User: The target is an alpha/beta fold hydrolase from Burkholderiales: MPELMLIPGLNNTGDVFAGVVQALPVGVTAHCPSCPPLERVEAIADALLETAPERFFLAGFSFGGYVALAMLARVPQRVAGIALICSDSGADTPAQRERRRAARQRAADGEYEAMIEAQAGNAFHPASLARPDLLAARRRMVSDYGAERFIAHTEAVMQRPDRTGLLDGLRPTLFVAASDDAVFPPAGVQARAAAVPGAQYVCLPDAGHLLPMEQPRALADVLAAWVSARRG

The starting nanobody, numbered sequentially, is: EVQLVESGGGLVQPGGSLTLSCAASGFTFSDYRMAWYRQAPGKKRELVAGIYGDVPIGYMDSVKGRFTISRDNAKNSVYLQMNSLRAEDTAVYYCAANEPGLEFAPDYWGQGTLVTVSS

Predicted starting complex, target first:
């Protein structure tokens, strides 16, 4: 049975994948750990590897892609394939780091949940903004994730190196984009995928940045097909 | 210094058309997601449409089929073609820009251009 590790993004617990797990076929064993409040992606990777299966497919969503690449760097022999979902492999620009420092300060000042609520228009597909069940689930997840984790993970993001070089095409590699993702637009994800020999690229419709919540079945189908193709 | 300068707003009758333009400077235009937002009196500012590369993203449902976002990287400009205008389209329209890779509200905003749709 293939093991699949699903690494959540910033402002997300492992529950971001609840709908994806529910839609996965019985033949795929999913693991959805929440990232601990550590200030380096390498430390987060080490922590997640302590309870990881001996060999696994690895999929990172957004920030979780940075963690997944750190896990790949640490134990390449254990990673059967890697998927980046609404994510990238590069490092922050100086302008991006400055924006993150400002956001971290707002969280330290007690404004975390309000700040993330204000970003809903950039995070969701417009149709998803009309779904009160989805918005409520997002608010609960942000509350569970918490400001402490946001502050630590924001530092981890700012310090991360560019790990694009790990995407050499020597293992199964998948890039998944969402049609309406304002954070990692499909054109950028597609360009990254085109630079990796033999990588598969899929763009899923009717979803924004929060693809695992917005189109969980479509994402599950892509992941299941990707994992199953590597068994034969 | 980053500048986003909107133009093309004005008074138009229902069913009419307008083209909004936004001239950008002070950043590498082709690397940025560009967007139009609008704010009617007493309402929250809302995303109308975005564009990254040549691909539009995020059209609000009430404008689909009537509004078209486009960009010209050679002119550092983004456009909003507004057709079949309705009274509810009356708002101040803002040009906005952000780098990809952040979940935040846009980095930069223009001053806005008023569109009034009235008989």
């Amino acid at each position: 049975m293939p093991e699949l590790m699903l690494i959540p993004g910033l402002n997300n617990t492992g529950d971001v994948f609840a709908g994806v797990v529910q839609a996965l076929p019985v033949g795929v064993t999913a693991h959805c750990p929440s990232c601990p409040p550590l200030e380096r992606v390498e430390a987060i990777a080490d922590a997640l590897l302590e309870t990881a299966p001996e060999r696994f497919f690895l999929a990172g969503f957004s920030f979780g892609g940075y963690v997944a690449l750190a896990m790949l760097a640490r134990v390449p022999q254990r990673v059967a394939g890697i998927a980046l979902i609404c994510s990238d492999s590069g490092a922050d620009t100086p302008a991006q780091r400055e924006r993150r420092r400002a956001a971290r300060q707002r969280a330290a000042d007690g404004e975390y949940e309000a700040m993330i609520e204000a970003q809903a228009g950039n995070a969701f597909h417009p149709a998803s903004l009309a779904r009160p069940d989805l918005l409520a689930a997002r608010r609960r997840m942000v509350s569970d994730y918490g400001a402490e984790r946001f502050i630590a993970h924001t530092e981890a993001v700012m310090q991360r190196p560019d790990r694009t070089g790990l995407l050499d095409g020597l293992r199964p590699t998948l890039f998944v984009a969402a049609s309406d993702d304002a954070v990692f637009p499909p054109a950028g994800v597609q360009a990254r995928a085109a630079a990796v020999p033999g990588a598969q690229y899929v763009c899923l419709p009717d979803a924004g940045h929060l693809l695992p919540m917005e189109q969980p079945r479509a994402l599950a189908d892509v992941l299941a097909a990707w994992v199953s193709a590597r068994r034969g | 210094e980053v500048q986003l300068v909107e133009s093309g707003g004005g008074l138009v009758q229902p069913g009419g058309s307008l083209t909004l333009s936004c001239a950008a400077s002070g950043f590498t235009f082709s690397d940025y997601r560009m967007a139009w937002y609008r704010q009617a009196p007493g309402k929250k500012r809302e995303l109308v449409a975005g564009i990254y590369g040549d691909v539009p993203i995020g059209y609000m449902d009430s404008v689909k089929g009537r509004f078209t976002i486009s960009r010209d990287n050679a002119k550092n400009s983004v456009y909003l073609q507004m057709n079949s205008l309705r009274a509810e389209d009356t708002a101040v329209y803002y040009c906005a820009a952000n780098e990809p890779g952040l979940e935040f509200a846009p980095d930069y905003w223009g001053q806005g251009t008023l569109v009034t749709v009235s008989s």

Advisor: All structures and binding outcomes here are computed predictions, not assay results.

User: Does mutating the binder's glycine 58 to asparagine and alanine 105 to threonine strengthen binding?

Advisor: Yes, stronger binding is predicted. In CDR2, Asn58 keeps the backbone hydrogen bond to target Asp180 and adds one to that residue's backbone. In CDR3, Thr105 simply retains the backbone bond to target Arg99. The added bond may explain the gain, though neither mutation is tested alone. This variant becomes the reference.

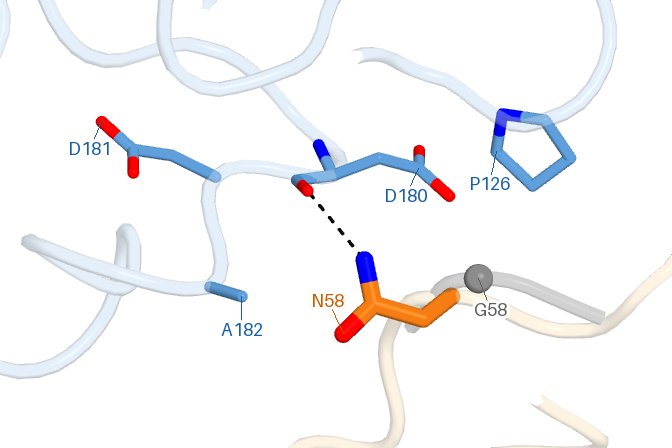
Glycine 58 to asparagine near target Asp180, with the old side chain gray, the new one orange and target residues blue. The close-ups each come from a single predicted structure, whose polar contacts are dashed; only those that persist from model to model count as bonds in the text.

User: Would proline 100 to serine and glutamate 103 to valine, both in CDR3, be worth keeping?

Advisor: No, predicted binding declines sharply. In the reference, Pro100 rests against target Pro185, while Glu103 hydrogen-bonds to target Asn11 and His209. Serine may loosen the loop, and valine's side chain cannot form those bonds, but the variant has no reliable pose to inspect.

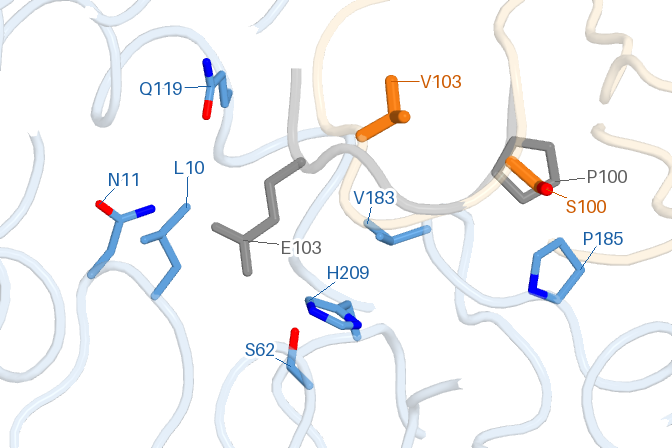
Proline 100 to serine and glutamate 103 to valine, overlaid on the earlier pose near target Asn11, Pro185 and His209.

User: With isoleucine 57 to leucine and glycine 101 to aspartate, does the binder hold more tightly?

Advisor: No; modelled binding is far weaker, and placement is uncertain. In the reference, CDR2's Ile57 touches target Pro185, and CDR3's Gly101 bonds through its backbone to target Arg100 and Val183. Such a close approach may leave no room for a side chain.

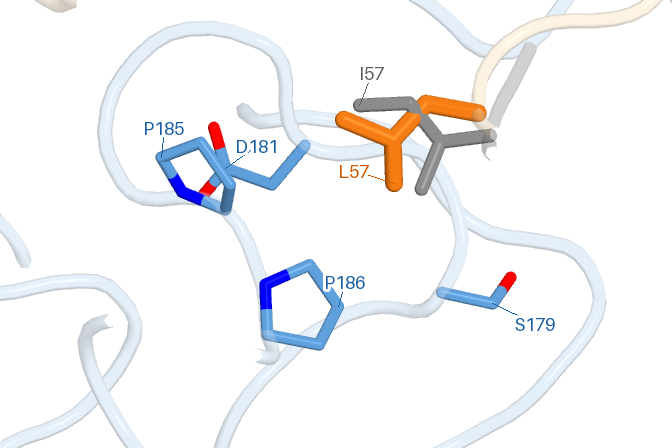
Isoleucine 57 to leucine near target Asp181 and Pro185.

User: Do glutamate 103 to aspartate and proline 106 to alanine bring stronger binding?

Advisor: No, predicted binding weakens greatly, without a dependable structure. Aspartate keeps the charge but may be too short to reach target Asn11 and His209. CDR3's Pro106 only grazes target Arg99 and Asn122, though its rigidity could support the loop.

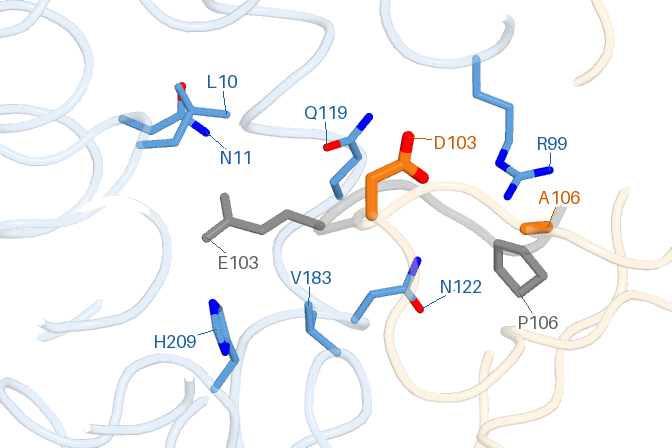
Glutamate 103 to aspartate and proline 106 to alanine near target Asn11, Asn122 and His209.

User: Would tyrosine 52 to arginine and glycine 101 to arginine be worth adopting?

Advisor: No, computed binding falls steeply, and no convincing pose emerges. CDR2's Tyr52 ordinarily lies against target Pro185 and Ala187, a nonpolar patch that probably suits a ring better than a charge. Arg101 could also crowd the approach to target Val183.

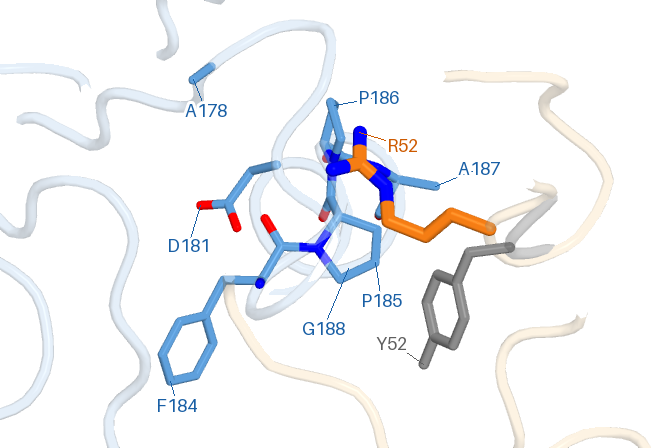
Tyrosine 52 to arginine, overlaid on the earlier pose near target Pro185 and Ala187.

User: Does a variant with arginine 33 to tyrosine and proline 106 to leucine bind more tightly?

Advisor: No; binding is expected to be much weaker. CDR1's Arg33 contacts target Ala182 in the reference. A rigid ring may fit poorly there, or losing Pro106 may unsettle CDR3; without a trustworthy pose, the cause stays open.

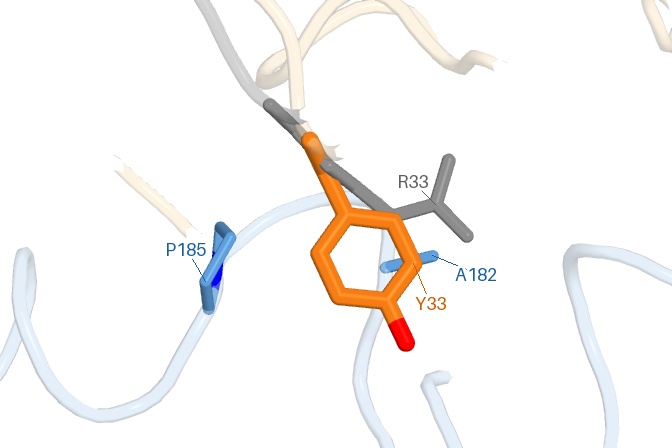
Arginine 33 to tyrosine near target Ala182 and Pro185.

User: Do tyrosine 32 to phenylalanine and arginine 33 to leucine, in CDR1, strengthen binding?

Advisor: Yes, predicted binding strengthens. Leu33 meets target Ala182 as arginine does, and a nonpolar side chain plausibly suits that methyl group better. Position 32 makes no consistent contact either way. Binder Ile57 shifts from target Pro185 to Ala182, and binder Asn58 gains packing against Asp180. Both mutations enter the reference.

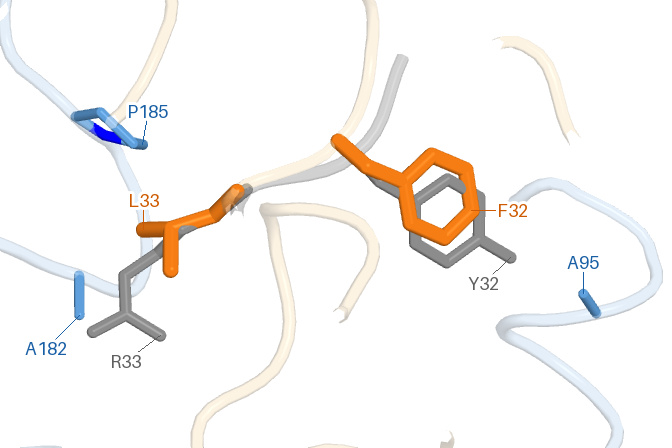
Tyrosine 32 to phenylalanine and arginine 33 to leucine, with target Ala182 and Pro185.

User: Would leucine 33 to arginine and phenylalanine 104 to tyrosine be worth keeping?

Advisor: No, modelled binding declines sharply. Arg33 still touches target Ala182, but binder Ile57 no longer does. In CDR3, Tyr104 retains contacts with target Arg99, Arg100 and Ala103 and adds Phe150. Burying its hydroxyl may be costly, as may restoring arginine.

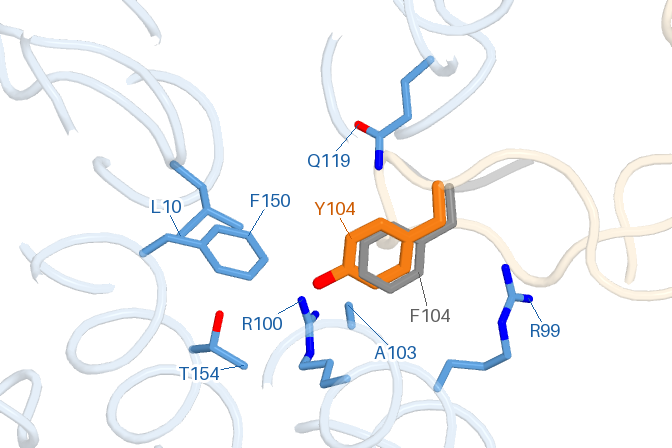
Phenylalanine 104 to tyrosine near target Arg100, Ala103 and Phe150.

User: With glycine 101 to isoleucine and aspartate 107 to serine, is binding tighter?

Advisor: No; it is predicted to be far weaker, with no settled pose. Serine gives up the salt bridge from CDR3's Asp107 to target Arg99, and branched isoleucine may obstruct the backbone bonds that Gly101 makes.

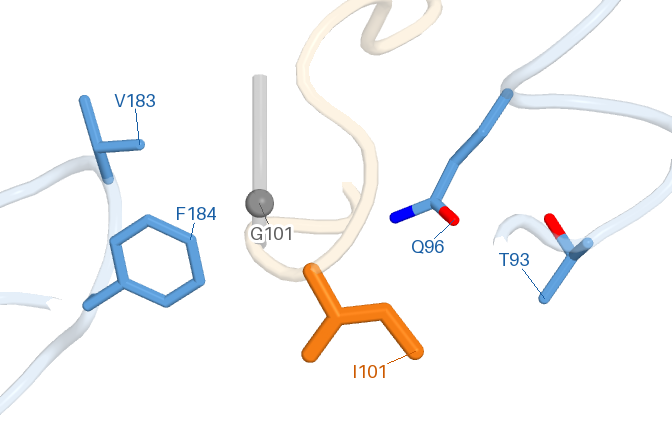
Glycine 101 to isoleucine, overlaid on the earlier pose near target Gln96 and Val183.

User: Do asparagine 58 to isoleucine and threonine 105 to aspartate bring stronger binding?

Advisor: No, computed binding weakens greatly. Ile58 still touches target Asp180 but loses both hydrogen bonds to it and the contact with target Pro126. Binder Ile57 also leaves Asp180, while Asp105 keeps the backbone bond to target Arg99. The damage appears to center on CDR2.

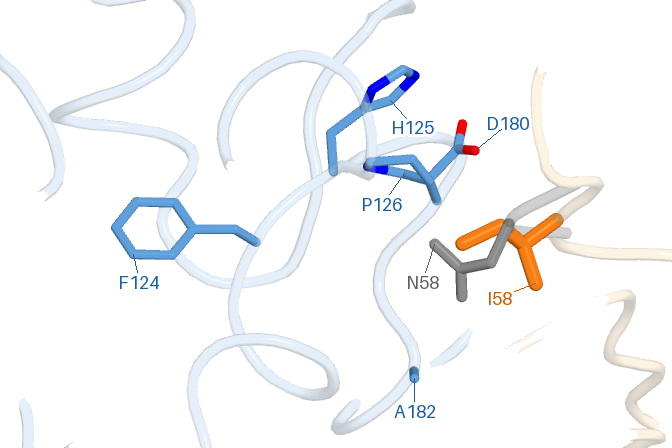
Asparagine 58 to isoleucine near target Pro126 and Asp180.

User: Would leucine 33 to isoleucine and glutamate 103 to leucine be worth adopting?

Advisor: No, predicted binding declines. Position 33 trades target Ala182 for Pro185. Leu103 nestles against target Gln119, Asn122, Ala123 and Val183, but the bonds to Asn11 and His209 vanish. Nonpolar packing seems an incomplete substitute, although either mutation could contribute.

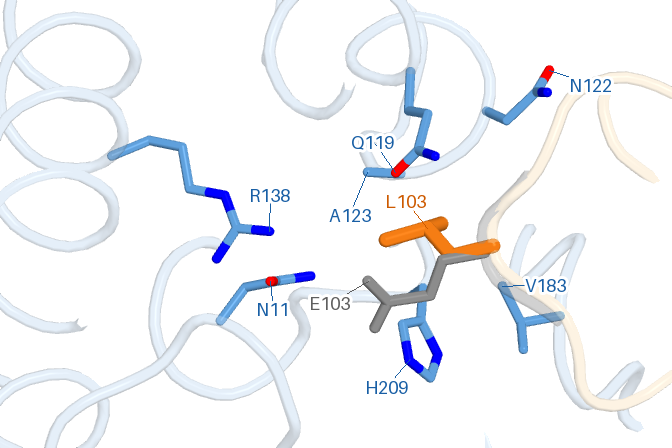
Glutamate 103 to leucine near target Asn11, Gln119 and His209.

User: Does a variant with isoleucine 57 to leucine and threonine 105 to aspartate bind more tightly?

Advisor: Yes, it is predicted to, and it becomes the reference. Leu57 keeps the contacts with target Asp180 and Ala182. Asp105 retains the backbone bond to target Arg99 and adds a possibly helpful hydrogen bond to Asn122. This suggests that Ile58 is the liability in the earlier step containing Asp105.

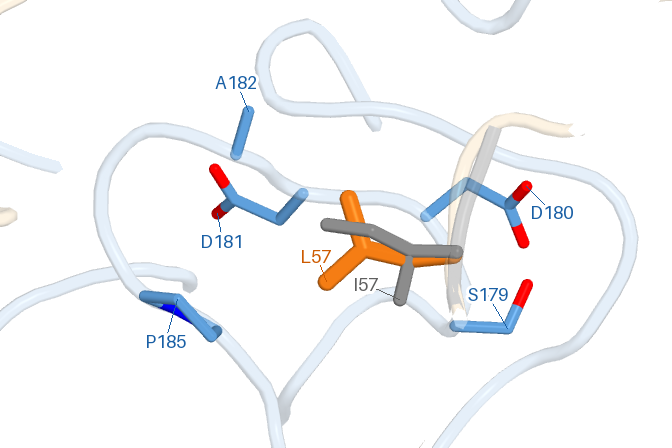
Isoleucine 57 to leucine near target Asp180 and Ala182.

User: Do leucine 57 to isoleucine and aspartate 105 to leucine strengthen binding?

Advisor: No, modelled binding weakens. Leu105 touches target Gln119 but loses the bond to Asn122, suggesting that a polar group serves better here. Meanwhile, Ile57 loses target Asp180 and binder Asn58 loses target Pro126, so the cost may be shared.

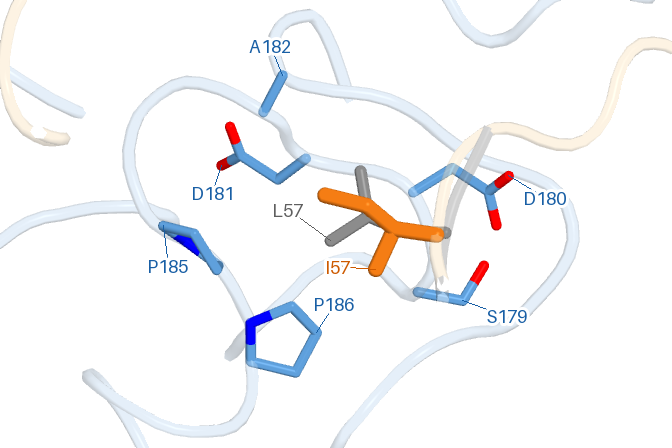
Leucine 57 to isoleucine near target Asp180 and Ala182.

User: Would leucine 33 to glycine and proline 100 to arginine be worth keeping?

Advisor: No, expected binding drops steeply, and the binder cannot be reliably placed. Glycine removes the side chain covering target Ala182. Arginine replaces a compact ring against target Pro185, perhaps also disturbing the backbone bond to target Gln96.

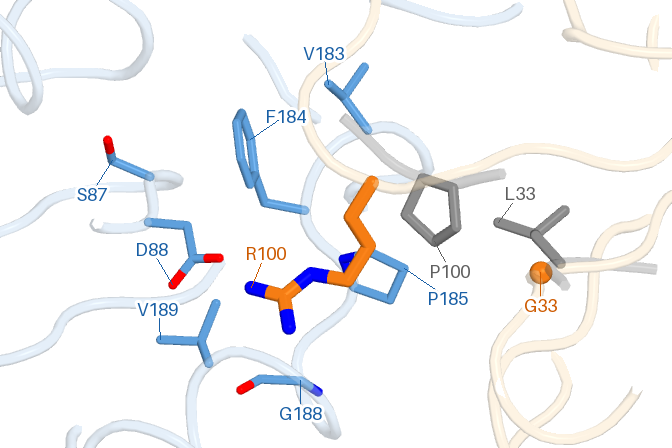
Leucine 33 to glycine and proline 100 to arginine, with target Val183 and Pro185.

User: With leucine 57 to asparagine and asparagine 58 to phenylalanine, is binding tighter?

Advisor: No; predicted binding is far weaker. Asn57 exchanges its packing for a bond to the backbone of target Asp181. Phe58 keeps only target Pro126, losing both bonds to Asp180. New contacts elsewhere, including binder Tyr52 against target Gly188, apparently cannot compensate.

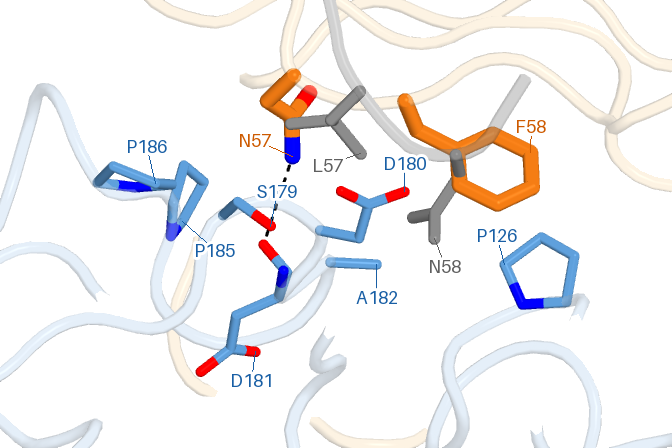
Leucine 57 to asparagine and asparagine 58 to phenylalanine near target Pro126, Asp180 and Asp181.

User: Do tyrosine 52 to lysine and phenylalanine 104 to tyrosine bring stronger binding?

Advisor: No, computed binding weakens greatly, and the binder sits differently. Lys52 leaves target Pro185 and Ala187 for Gly121, Asn122 and Leu129. Tyr104 loses target Arg99, Arg100 and Asn122, moving toward Met115, Ile116 and Phe150. Both original rings may help set the orientation.

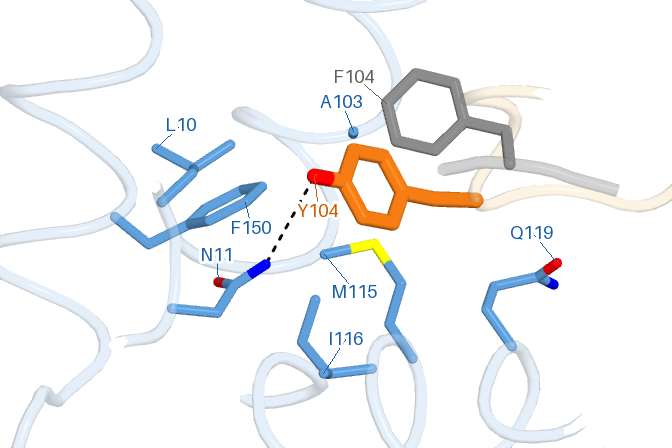
Phenylalanine 104 to tyrosine near target Met115, Ile116 and Phe150.

User: Which design is best overall?

Advisor: The reference carrying Phe32, Leu33, Leu57, Asn58 and Asp105 has a confidently modelled interface and far better predicted binding than the start: EVQLVESGGGLVQPGGSLTLSCAASGFTFSDFLMAWYRQAPGKKRELVAGIYGDVPLNYMDSVKGRFTISRDNAKNSVYLQMNSLRAEDTAVYYCAANEPGLEFDPDYWGQGTLVTVSS

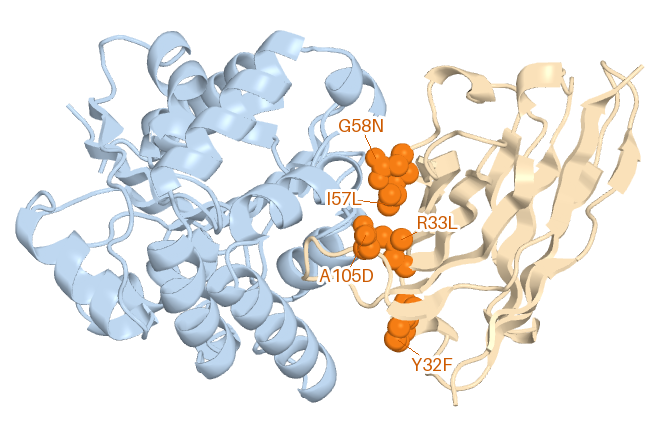
The final complex, with the target pale blue, the binder pale orange and mutated side chains as orange spheres.

User: What does this target want from a binder?

Advisor: The predictions favor a closely fitted CDR3: compact Pro100 and Gly101, hydrophobic Leu102 and Phe104 against target Arg99 and Arg100, and acidic side chains with polar partners. Glu103 reaches target Asn11 and His209, Asp105 bonds to target Asn122, and Asp107 pairs with target Arg99.

Elsewhere, they favor Leu33 and Leu57 around target Ala182, aromatic Tyr52 over target Pro185 and Ala187, and Asn58 hydrogen-bonding to target Asp180.

Because the mutations come in pairs, individual preferences remain inferences. Still, the predictions discourage side chains at binder position 101, shorter or nonpolar residues at 103, tyrosine at 104, hydrophobic residues at 58, positive charge at 52, and replacing either CDR3 proline.